Client: The target is a bacterial HTH arsR-type domain-containing protein: MTRRRPDAILISMKLEKAAKQLEALGNPTRLKVYRTLVRAGHGGMPVGRLQDKIGIAASTLSHHLHRLILTGLVSQERQATTLICRANYEIMHELLGFLADECCADAPAAASGEAAA

The starting minibinder is: SEEERVKLIKRTIRIFLEVAPGDPELRESLRRLVRFAGERFPEVRELARESLATLDRMDAEAAAA

This is the structural model for those sequences.
């Protein structure tokens, strides 16, 4: 019996989560939507402004945003009469951290978080 | 599988070059891949090196603009 069964389950969940997020970003329109929101910064942008930048029908944009929201890559917040769309930078960096977790398992992952000297 | 992990890593790199080329976490991750993916994952190391060169070119273009 191995004490690493919880770690193996967590690694499998991270791989599956990353795969679903990457699948959502595999559509060219959804990739453009996500890129636009990432470039907007932490404040995001109103959905109407996003629609103008992407150049697609409102219902089509809503469908793509929903797909991105389900993966956690994007969030929406109602502020008065406006629906604000944002990239979730925490989730973005978790996906980016997947590179180190899966490729370089033998390496010191974050051993250099700070100079300990 | 190892092949599946390599494919996902390469896809992640390409997406982040498109989405967030200015993010310092991306550059840090790529440097780690060059250092640690070397002989075991040569395709990943080579893509990471090429990606760092692309980021350097993008930074130079932004500075010139």
């Amino acid at each position: 019996m191995t004490r690493r069964r919880p770690d193996a389950i967590l690694i499998s969940m991270k791989l599956e989560k990353a795969a679903k997020q990457l699948e959502a970003l595999g559509n060219p329109t959804r990739l453009k939507v996500y890129r636009t929101l990432v470039r907007a910064g932490h404040g995001g942008m109103p959905v109407g402004r996003l629609q103008d930048k992407i150049g697609i029908a409102a219902s089509t944009l809503s469908h793509h945003l929903h797909r991105l929201i389900l993966t956690g890559l994007v969030s929406q917040e109602r502020q008065a009469t406006t629906l604000i769309c944002r990239a979730n930078y925490e989730i973005m960096h978790e996906l980016l951290g997947f590179l180190a977790d899966e490729c370089c398992a033998d390496a010191p992952a974050a051993a250099s978080g700070e100079a300990a000297a | 599988s190892e092949e599946e992990r390599v494919k996902l890593i390469k896809r992640t790199i390409r997406i982040f070059l498109e989405v967030a080329p200015g993010d310092p976490e991306l550059r840090e991750s790529l440097r780690r891949l060059v250092r640690f993916a070397g002989e075991r994952f040569p395709e990943v190391r080579e893509l990471a090196r090429e990606s760092l060169a692309t980021l350097d070119r993008m930074d130079a273009e932004a500075a010139a603009a």

All structures and outcomes here are computed predictions, untested by experiment.

Does the E25K/S29Q variant still hold onto the target as well as before?

Consultant: Yes, and it is predicted to hold better. Binder S29 only grazes the target, whereas the longer Q29 lies against target L96, G97 and L99 and hydrogen-bonds to the A100 backbone. K25, also in binder helix 2, keeps target H93 and adds L96. Either mutation could be responsible, and both enter the template, our best design so far.

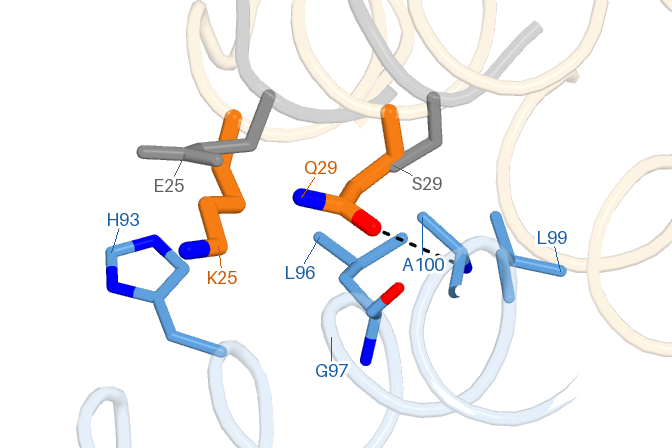
E25K/S29Q beside target H93, L96 and A100, with old side chains gray, new ones orange and target residues blue. In every panel, a dashed line is a polar contact in that particular model; the discussion ignores those that don't recur across predictions.

Client: Would you keep the E4A/V19L variant or drop it?

Consultant: Drop it; predicted binding suffers. In binder helix 1, position 4 makes no lasting contact either way. V19 rests on target Y34, R35 and V38. Leucine also reaches M92 but loses a backbone hydrogen bond to target R39, while binder F16 leaves Y34. The extra bulk may disturb the fit.

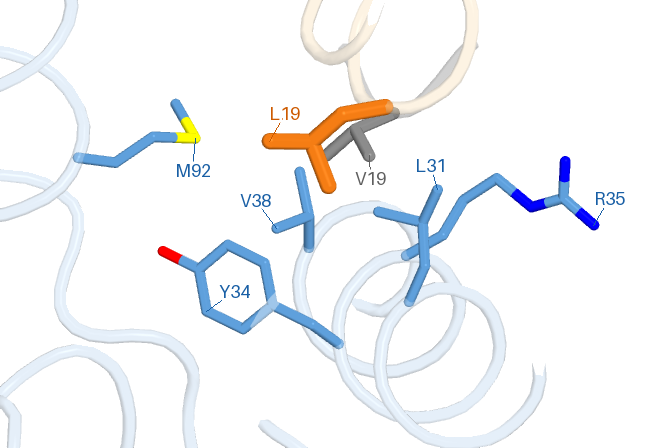
V19L beside target Y34, R35, V38 and M92.

Client: True or false: R11Y/G38A would cost the binder some binding.

Consultant: True, and the predicted loss is large. Binder Y11 engages target L22, which arginine only brushes, and loop position 38 stays out of contact. However, the binder shifts, and its R5, L8 and I9 lose packing against target E102, L15 and L99, respectively. Either the new ring or the loss of a flexible glycine could cause this.

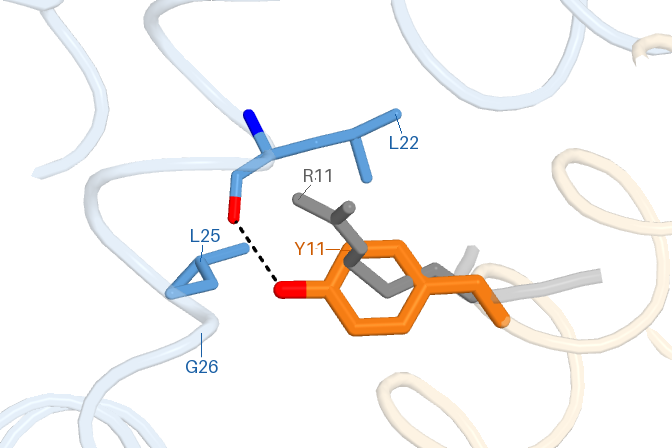
R11Y beside target L22, L25 and G26.

Client: Does V19Y/R32W hold on as well as the template?

Consultant: No, it is predicted to hold far less well. In the template, V19 sits against target Y34, R35 and V38, and binder R32 against target A100. The variant cannot be placed reliably, so its contacts are unknown.

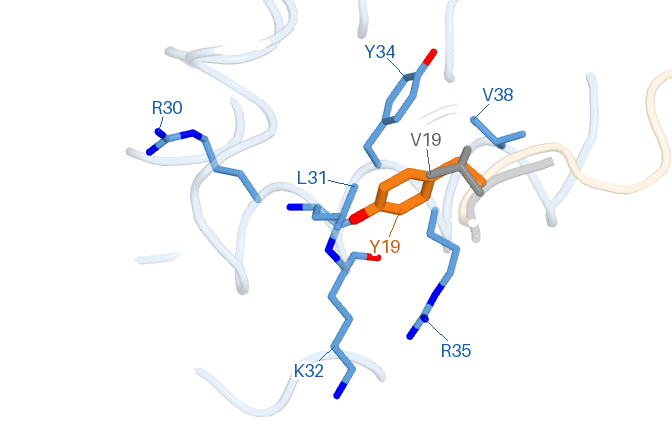
V19Y laid onto the template's pose, beside target Y34, R35 and V38.

Client: Would you keep V19L/F36E or drop it?

Consultant: Drop it; modelled binding weakens. Binder position 36 touches target C104 with either side chain. L19 again loses the hydrogen bond to target R39, and binder F16 again leaves target Y34, which casts suspicion on the leucine.

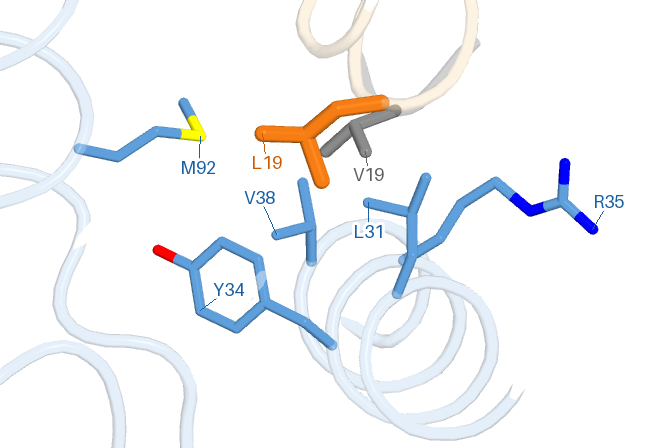
V19L near target L31, Y34, V38 and M92.

Client: True or false: T12I would cost some binding.

Consultant: False; predicted binding is retained. In binder helix 1, T12 touches target L99, and isoleucine adds L22, L95 and F98. That hydrophobic patch should suit it, so the contacts don't explain the lack of gain. The template keeps threonine.

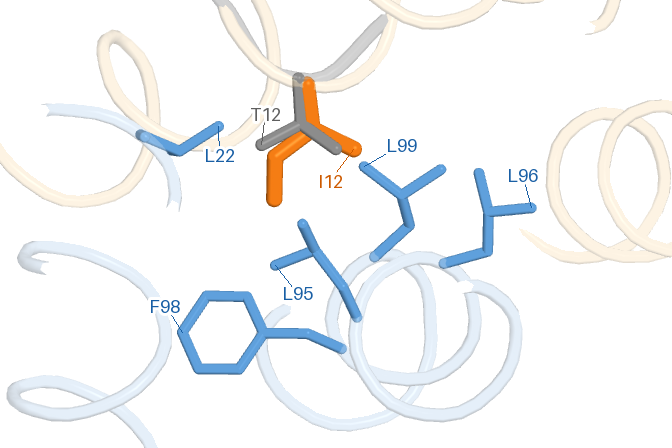
T12I among target L22, L95, F98 and L99.

Client: Does T12F/I13L still hold on as well?

Consultant: No, its predicted hold is much weaker. Binder F12 reaches beyond target L99 to L22, L95 and L96, but binder position 13 loses L99, and Q29 loses its hydrogen bond to target A100. The ring may displace its neighbors, or leucine may fit poorly.

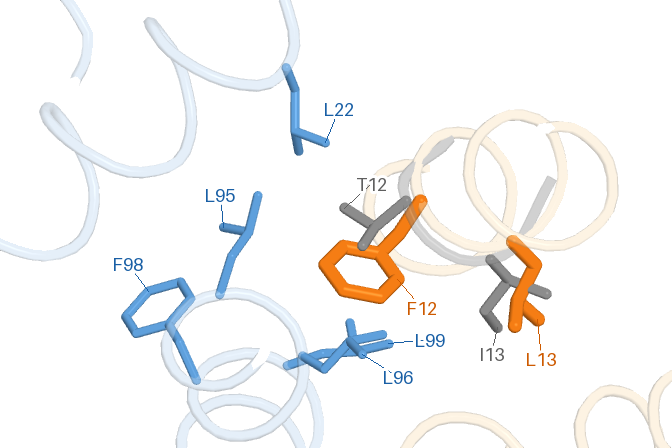
T12F/I13L beside target L22, L95, L96 and L99.

Client: Would you keep or drop V19Y alone?

Consultant: Drop it; predicted binding suffers badly. Again no reliable placement emerges, so tyrosine is enough to do the damage without R32W. The spot valine fills against target Y34, R35 and V38 is probably too tight for a ring.

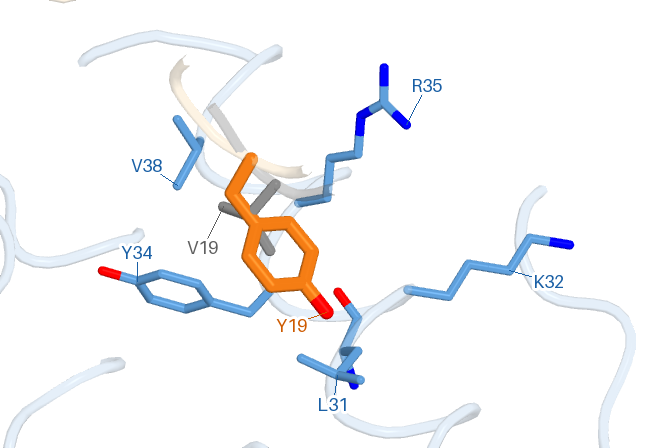
V19Y beside target L31, Y34, R35 and V38.

Client: True or false: R5N/F16V would weaken binding.

Consultant: True, much of the computed binding is lost. In binder helix 1, N5 gives up arginine's salt bridges to target E102 and D106. Binder V16 keeps target M92 and L96 but misses Y34 and L95, which phenylalanine reaches. Lost charge pairing and reduced hydrophobic coverage could both matter.

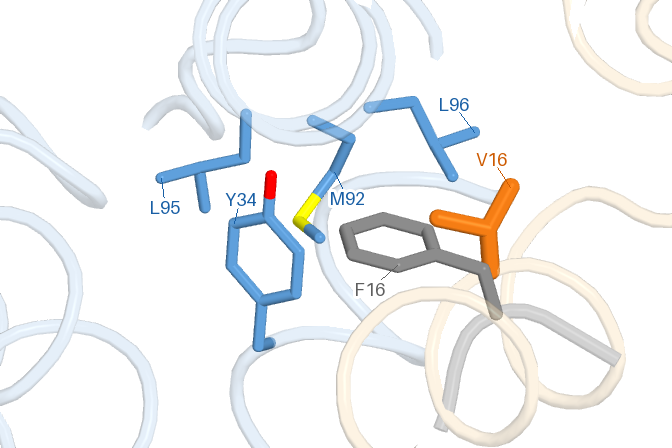
F16V beside target Y34, M92, L95 and L96.

Client: Does K25R/Q29S hold the target as well as before?

Consultant: No, it is expected to hold less well. Binder R25 keeps target H93 but loses L96. Binder S29 retains only target L99, giving up L96, G97 and the A100 hydrogen bond. Positive charge at binder position 25 apparently isn't sufficient.

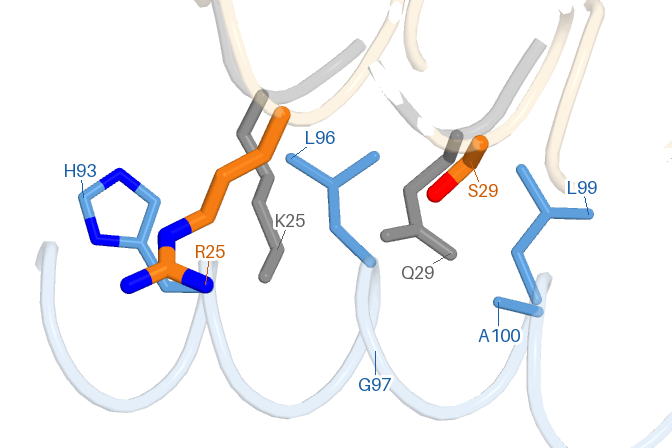
K25R/Q29S beside target H93, L96, L99 and A100.

Client: Keep or drop Q29W/F36V?

Consultant: Drop it; modelled binding falls sharply. Binder W29 covers target L96, G97 and A100 but lacks glutamine's hydrogen bond, while binder V36 still meets target C104. The binder's L8, I13 and F16 also lose contacts, suggesting that the disturbance spreads to helix 1.

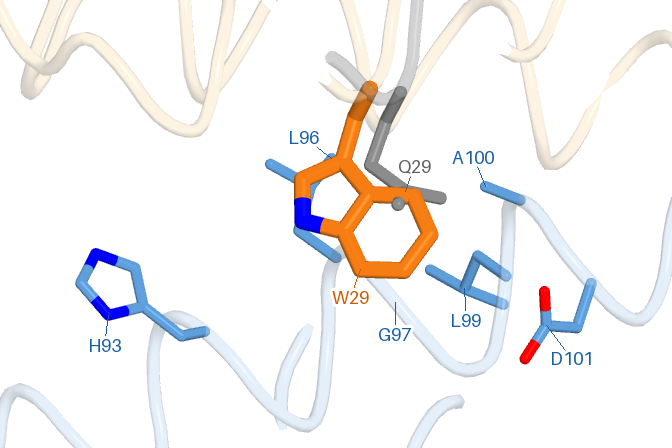
Q29W beside target L96, G97 and A100.

Client: True or false: F36N would cost some binding.

Consultant: False; binding is predicted to stay level. Asparagine touches target C104 as phenylalanine does, and binder R32 gains a salt bridge to target D101. The ring seems dispensable here, though the template stays unchanged.

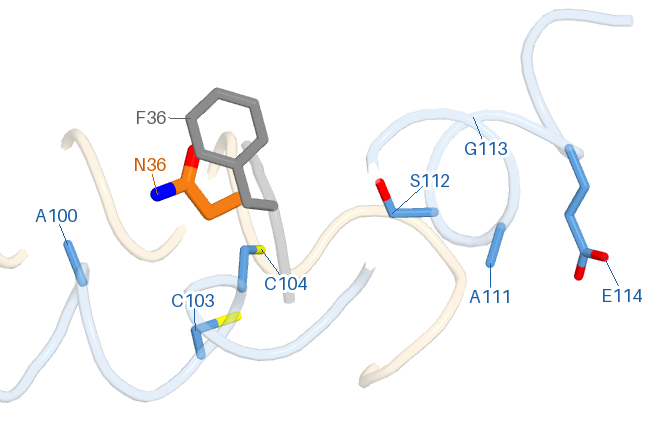
F36N near target A100, C103 and C104.

Client: Does L26I/F36D hold on equally well?

Consultant: No, its computed hold is weaker. Both helix 2 positions keep their target partners, L96 and C104, but binder R5, I13 and F16 lose packing. Altered branching or the new negative charge might nudge the helices; this variant can't separate the two.

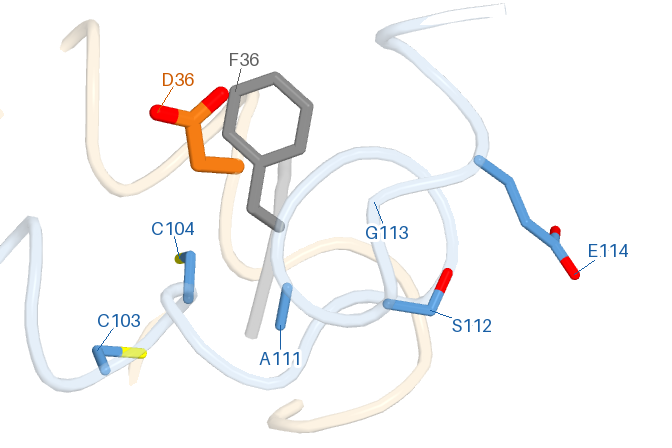
F36D near target C103 and C104.

Client: Would you keep T12I/E18F?

Consultant: Either way; predicted binding hardly shifts, so the template stands. Binder I12 again broadens its hydrophobic contacts. Binder F18 trades glutamate's salt bridge with target R35 for packing against L31 and R35, and its backbone hydrogen bond moves from target R39 to R35. These exchanges may cancel out.

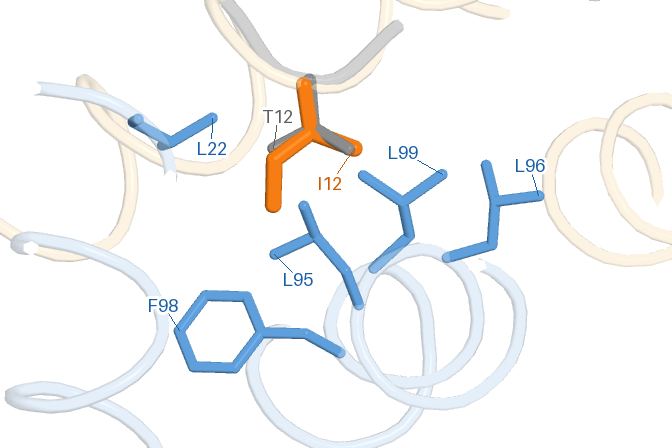
T12I beside target L22, L95, F98 and L99.

Client: True or false: R40H would cost some binding.

Consultant: False; modelled binding is retained. This binder loop residue swaps a salt bridge with target D106 for contact with A107 and P108, seemingly an even trade. The template keeps arginine.

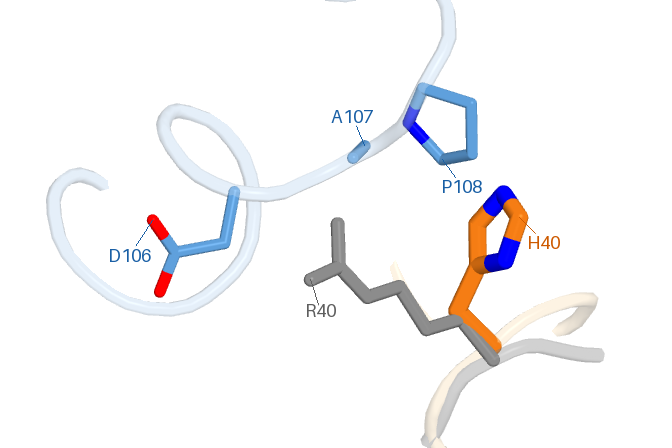
R40H beside target D106, A107 and P108.

Client: Does K7R/S51A hold on as well as the template?

Consultant: Yes, and even better in the prediction, so both mutations are carried forward. Neither position makes lasting target contact before or after, although binder R11 now packs against target L22 and hydrogen-bonds to its backbone. Alanine might stabilize binder helix 3, but the contacts don't establish a cause.

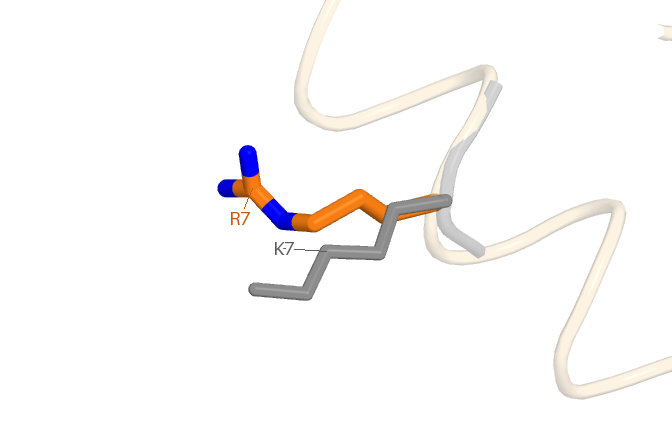
K7R, with no target residue close enough to be drawn.

Client: Keep or drop R40K?

Consultant: Either way; expected binding is about the same. In this template, binder R40 only skims target P108, and lysine finds no steady partner, so little seems at stake. Arginine stays.

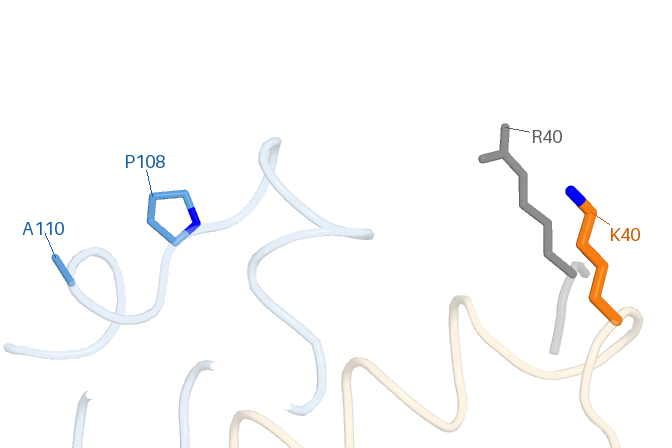
R40K near target P108 and A110.

Client: True or false: F16W/E18F would cost some binding.

Consultant: True, with a large predicted loss. Binder W16 loses target Y34, F18 forfeits the bonds to target R35 and R39, and binder K25 and Q29 lose contacts too. Since E18F is tolerated alongside T12I, an oversized tryptophan is the likelier cause, though it isn't isolated.

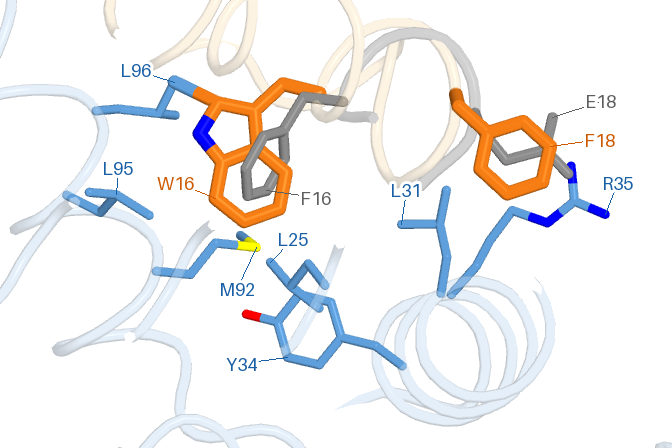
F16W/E18F beside target Y34, R35, M92 and L95.

Client: Does E4R still hold onto the target as well?

Consultant: Yes, and it is predicted to hold better, so it joins the template. Binder E4 merely grazes target L15, whereas arginine forms a salt bridge with target E16. Complementing that negative charge apparently outweighs binder R11 losing its contacts with target L22.

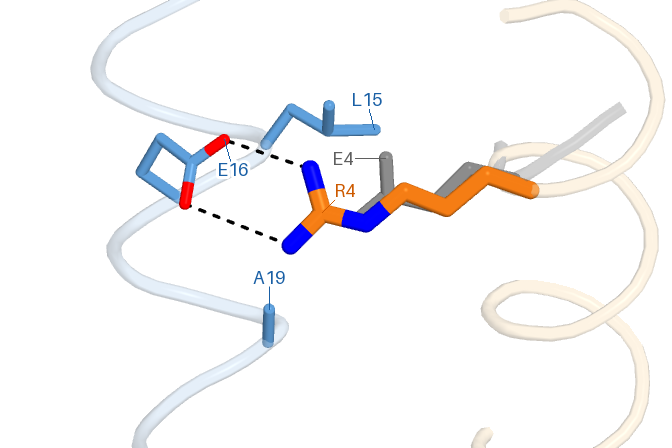
E4R beside target L15, E16 and A19.

Client: Which design is best overall?

Consultant: The one carrying E4R/K7R/E25K/S29Q/S51A, which has a confidently modelled interface and is predicted to bind far better than the start: SEERRVRLIKRTIRIFLEVAPGDPKLREQLRRLVRFAGERFPEVRELAREALATLDRMDAEAAAA

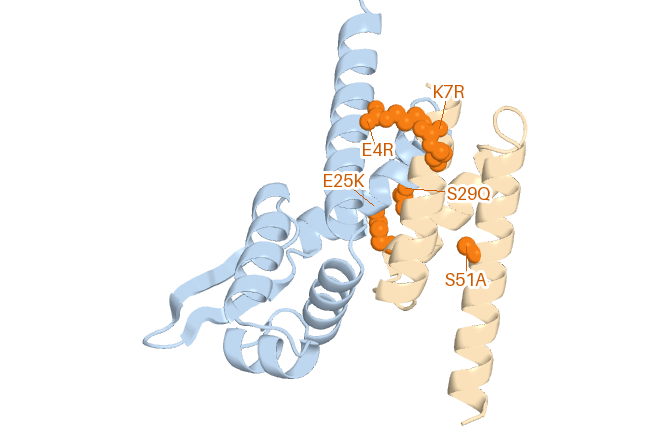
The final complex, with the target pale blue, the binder pale orange and side chains that differ from the start as orange spheres.

Client: What does this target want from a binder?

Consultant: The predictions favor well-sized hydrophobic side chains along binder helix 1. Its L8, I9 and I13 together cover target L22, F98 and L99. Binder F16 spans target Y34, M92, L95 and L96, and the compact V19 fits against target Y34, R35 and V38.

Around that core, they favor binder arginines at 4 and 5, facing target E16 and E102, and the binder pair K25 and Q29, reaching target H93, L96 and the A100 backbone. Binder R7 and A51 help as a pair, probably indirectly, while positions 36 and 40 tolerate some change.

Above all, avoid enlarging binder position 19. Variants that resize F16 or put aromatic rings at 11, 12 or 29 also fare poorly, although each carries a second mutation. Extra contacts alone do not guarantee better predicted binding.